The starting design is a 117-residue nanobody that finds no reliable resting place on its target, the putative uridine kinase C227.14 from Schizosaccharomyces pombe. All structures and binding effects described here are computed, not measured.

Target sequence: MALQVDAPDVSSYDELYNRAVELLKHQQRVLIGLAGGPGSGKSTLCAILAKAWNERFGSEIVKIIPMDGFHYSLEELDRFDNPEKARALRGAEWTFDADLFYSLVRLMKKITDRELYAPSFDHAIGDPVVDDICVEPKNRILIFEGNYLLLNKPPWSDACKLYDIKAYLPVEHSVARARVAHRHLVSGLCATEEEAIERTDRNDMINLTFVEKNMVTPDIVLQQLRLKTVKTSSL

Starting nanobody: QWQLVESGGGLVQAGGSLRLSCTASGFTFSRYYMGWYRQTAGNEREWVAFITWGGKTTYADSVKGRFTISRDNAKNTVYLQMNSLKPEDTAVYYCARLYEGDYFDYWGQGTPVTVSS

Residues are numbered sequentially along each chain, not by an antibody scheme, and every change is to the binder.

The first variant makes T52N, G54V and K56M in CDR2. In their presence, predicted binding appears unaffected and remains poor. The more hydrophobic loop yields no settled pose, and the start stays the incumbent.

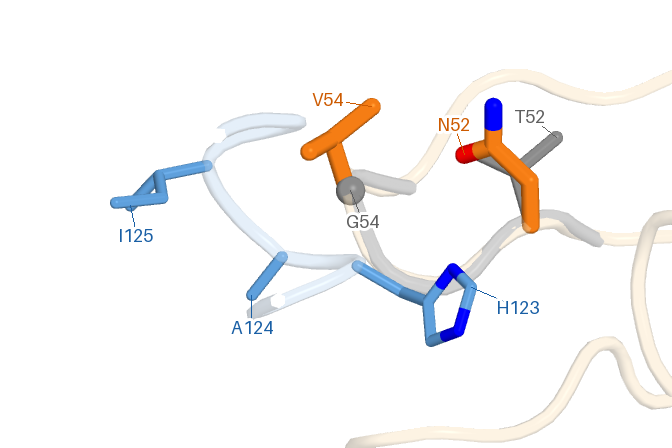
G54V and T52N near target H123, A124 and I125, with the old binder laid onto the new pose, old side chains in gray, new ones in orange and target residues in blue. Here and below, any dashes link polar atoms that lie close in one sampled model; the description keeps to bonds found in a majority of the models.

The next variant combines T52K with E100S and G101L in CDR3. Basically, these changes push predicted binding nowhere. The binder is more positive but still has no definite placement, and they are dropped.

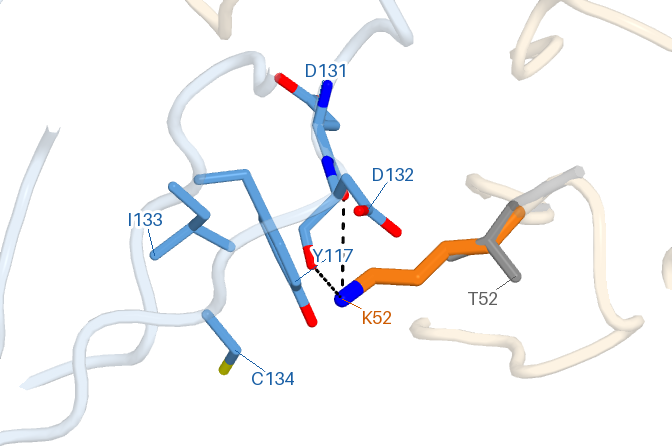
T52K near target Y117, D131 and D132, with the old binder overlaid on the new pose.

R97K, L98I, G101S, D102G and Y103S rewrite much of CDR3. They are evaluated together, and the computed call is favorable. The pose remains uncertain, so contacts cannot explain the gain. All five enter the incumbent.

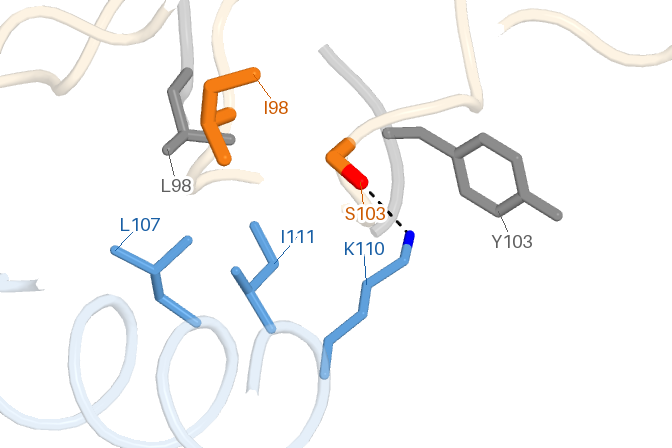
Y103S and L98I beside target L107, K110 and I111.

Y99P replaces a CDR3 tyrosine with no dependable contacts. Given this change, predicted binding rises sharply, and it is kept. The binder now has a defined pose, with P99 against R106 and L107 on a target helix. Proline restricts the backbone and may hold the loop in a fitting shape, though removing the bulky tyrosine could also help.

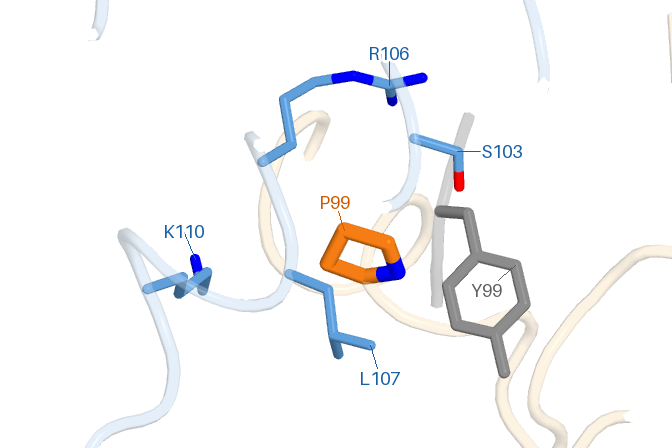
Y99P beside target S103, R106, L107 and K110.

Next come Y33I, W53M, K56Y and S103Q. In CDR1, Y33 rests on target L107 and L116 and hydrogen-bonds to the backbone of target Y117. W53 covers target L100, L104 and P119, K56 lies along target Y117 and D131, and binder S103 grazes target K110. Looking at this set, the predicted verdict is strongly unfavorable, and the incumbent stands. The defined pose is lost, plausibly because two aromatic rings leave a hydrophobic surface, though no one change can be blamed.

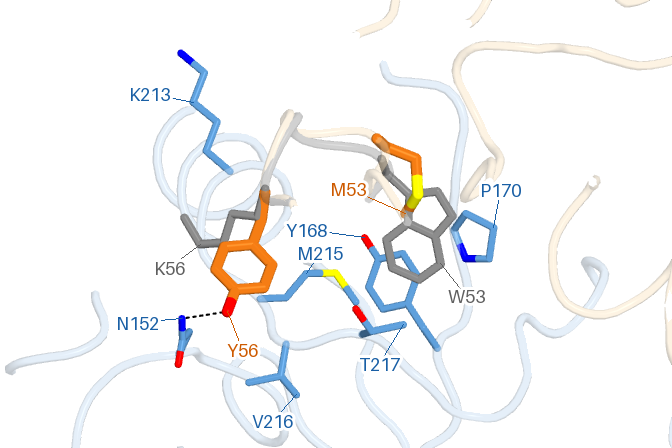
W53M and K56Y near target Y168, P170 and M215, with the old binder overlaid on the new pose.

Another variant carries T58I, K97A, S101P, S103E and F104Y. T58 brushes target R114 and E115, binder S103 brushes target K110, and the others have no lasting contact. In the presence of these changes, predicted binding appears greatly enhanced, and all are carried forward. I58 settles against target E115 and Y117. Binder E100 gains a backbone hydrogen bond to target R106 and a salt bridge to target K110, while R31 loses its bridge to target E76 and P99 its contact with target L107. The four new CDR3 residues make no steady contact, so the gain may reflect better packing at I58, a reshaped CDR3, or both.

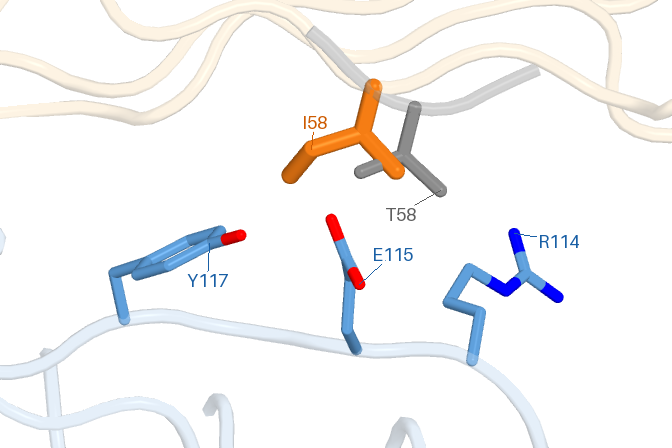
T58I beside target R114, E115 and Y117.

F50W enlarges a CDR2 ring seated against target I111, R114 and L116, while E103D shortens a side chain with no regular partner. Basically, the pair pushes predicted binding far downward and is discarded. W50 touches the same residues, and R31 and P99 even gain target contacts, so lost contacts do not explain the result. The larger indole may fit this site poorly.

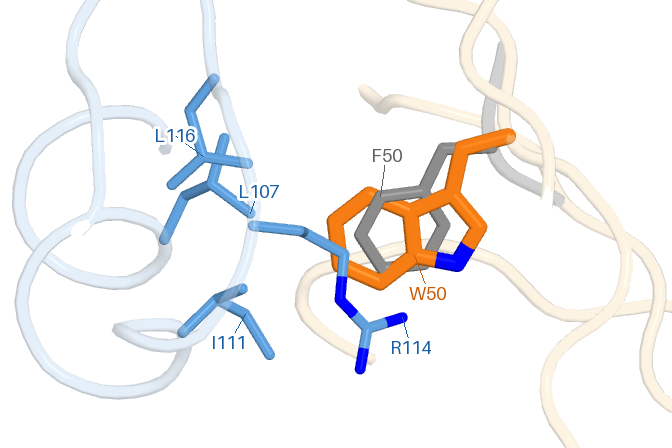
F50W among target L107, I111, R114 and L116.

S30R in CDR1 and Y104F in CDR3 replace residues that do not steadily touch the target. On evaluation, the computed call is neutral, and neither is kept. R30 forms a salt bridge with target D97, while R31 gains one with target D99 and a backbone hydrogen bond to target S103. Exposed charge pairs may only just repay the cost of shedding water.

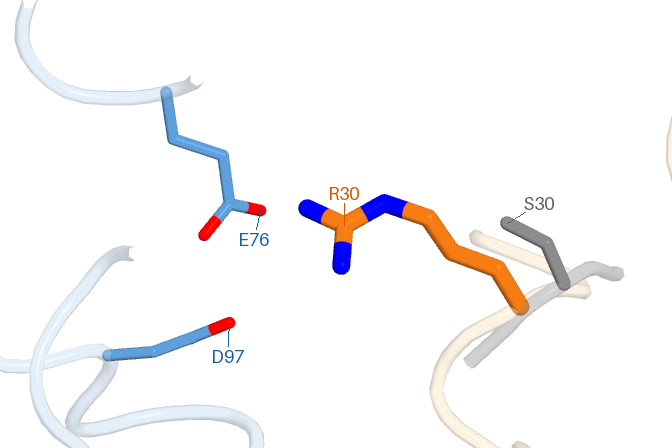
S30R beside target E76 and D97.

I98F alters a residue resting on target L107 and comes with E103D, at a position without stable contact. Given these changes, predicted binding drops, and the incumbent holds. F98 leans on target I111 instead of L107, suggesting that the smaller, branched isoleucine suits this helix better.

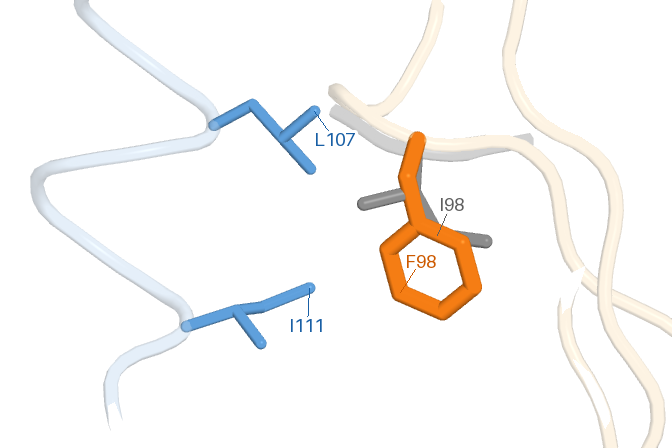
I98F beside target L107 and I111.

G102T and E103G move a glycine one step along CDR3, where G102 skims target R106 and E103 has no firm partner. Looking at this pair, the predicted verdict is neutral, and it is set aside. The light touch on target R106 passes to G103, so this stretch seems fairly tolerant.

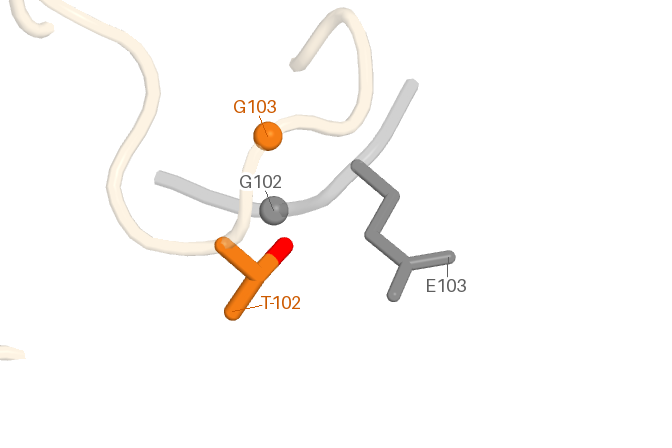
G102T and E103G, with no target residue near enough to draw.

S30R and Y104F, both at positions without steady contact, now accompany W53F, which shrinks the ring lying on target L100 and L104. In their presence, predicted binding appears enhanced, and this variant becomes the incumbent. F53 retains both leucines, R30 bridges to target E76 and D97, and R31 again engages target D99 and S103. Since the other two changes were neutral as a pair, W53F makes the difference in this background. The smaller ring may sit more comfortably and let CDR1 approach the acidic residues.

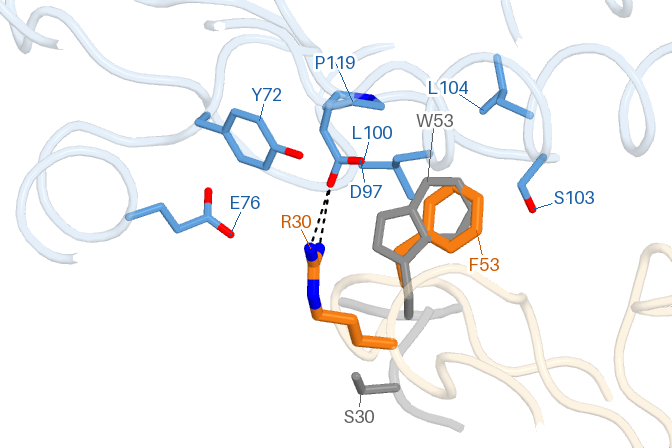
W53F and S30R with target E76, D97, L100 and L104.

F53W puts tryptophan back on those leucines, alongside E103D and Y106H at binder positions lacking persistent contact. Basically, the three push predicted binding downward and are not adopted. The contact partners stay the same. The result fits a preference for phenylalanine at 53, although the other changes may contribute.

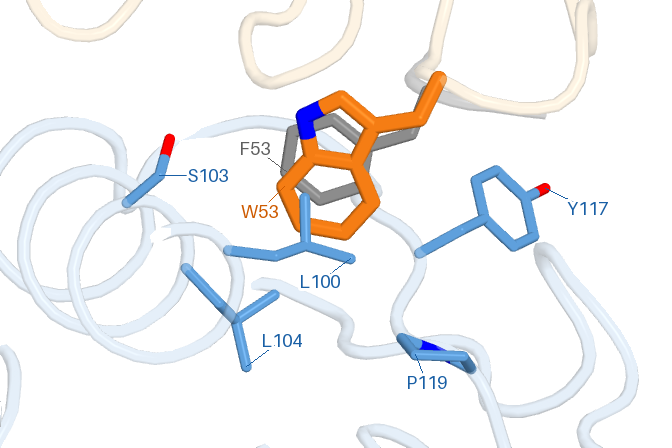
F53W beside target L100, L104 and P119.

R31F, T52Y and E100K span all three loops. R31 pairs with target D97 and D99 and also contacts target L100 and S103. T52 sits against target Y117 and hydrogen-bonds to target D131, while E100 pairs with target R106 and K110. The set is evaluated, and the computed call is strongly unfavorable, leaving the incumbent in place. No reliable pose survives. Lost salt bridges, crowding at 52 and a lysine facing positive charges are all plausible causes.

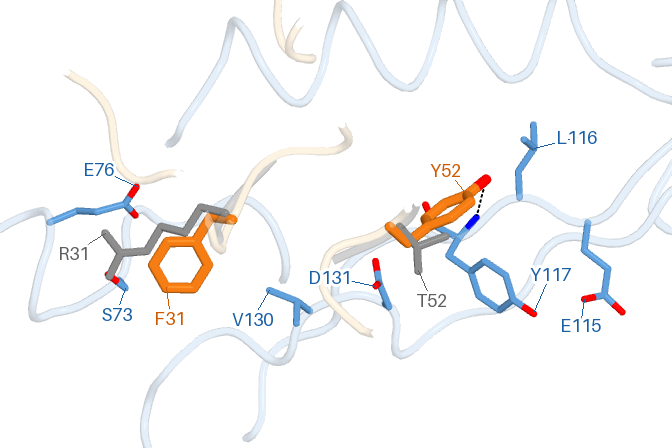
R31F and T52Y near target E76, Y117 and D131, with the old binder overlaid on the new pose.

E103D and Y106S alter two binder residues with no sustained contact. Given these changes, predicted binding stays level, and the incumbent remains. Neither new residue engages the target. This suggests that the earlier losses involving E103D owe more to its companions.

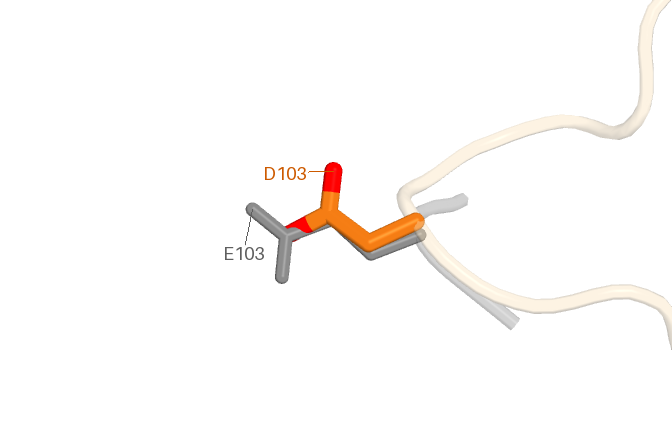
E103D, with no target residue close enough to show.

F53Y, G55H and K56V rework CDR2. F53 lies on target L100 and L104, G55 grazes target D131, and K56 runs along target Y117 and D131, with a backbone hydrogen bond to the latter. Looking at these changes, the predicted verdict is unfavorable, and they are left out. Packing partners persist, but position 56 loses its hydrogen bond and E100 its salt bridge to target R106. New hydrogen bonds from Y32 to target R106 and from the G54 backbone to target D131 apparently do not compensate. A hydroxyl beside the leucines may also be costly.

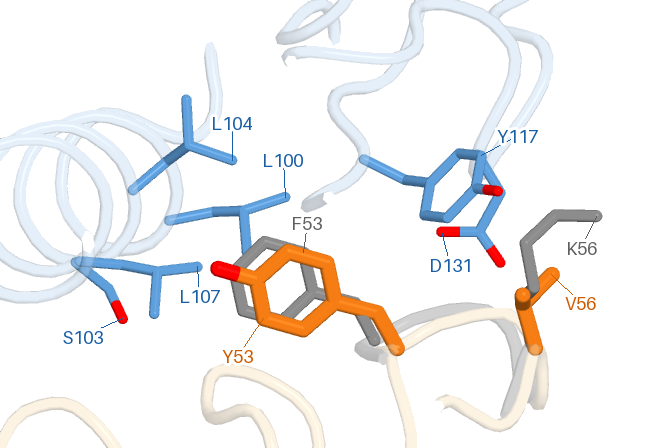
F53Y and K56V with target L100, L104, Y117 and D131.

The best design overall carries S30R, W53F, T58I, R97A, L98I, Y99P, G101P, D102G and Y103E. It has a confidently modelled interface and is predicted to bind far better than the start.

Its sequence: QWQLVESGGGLVQAGGSLRLSCTASGFTFRRYYMGWYRQTAGNEREWVAFITFGGKTIYADSVKGRFTISRDNAKNTVYLQMNSLKPEDTAVYYCAAIPEPGEFDYWGQGTPVTVSS

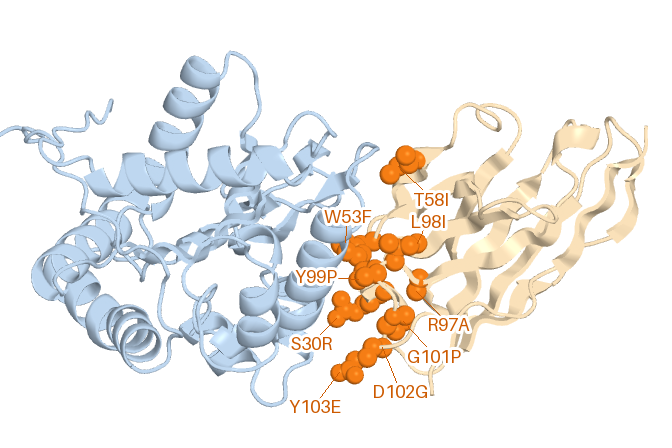
The whole final complex, with the target in pale blue, the binder in pale orange and side chains that differ from the start as orange spheres.

The predictions favor a binder that covers the target's hydrophobic L100, L104, L107, I111 and L116 with closely fitting side chains: aromatic Y33, F50 and F53, branched I98 and rigid P99. Evidence is most direct for P99 and F53. Alongside these, small, polar T52, long K56 and hydrophobic I58 meet the surface around target Y117, and framework W47 rests on target R114.

Around that core, the favored design matches charges, with R30 and R31 facing target E76, D97 and D99, and E100 facing target R106 and K110, though extra salt bridges alone need not help. Binder positions 102 and 103 appear more forgiving. Mostly on the evidence of combined changes, the predictions argue against larger rings at binder positions 50 and 53, aromatics at 52 and 98, removing the rings at 33 and 53, and giving up the charges at 31, 56 and 100.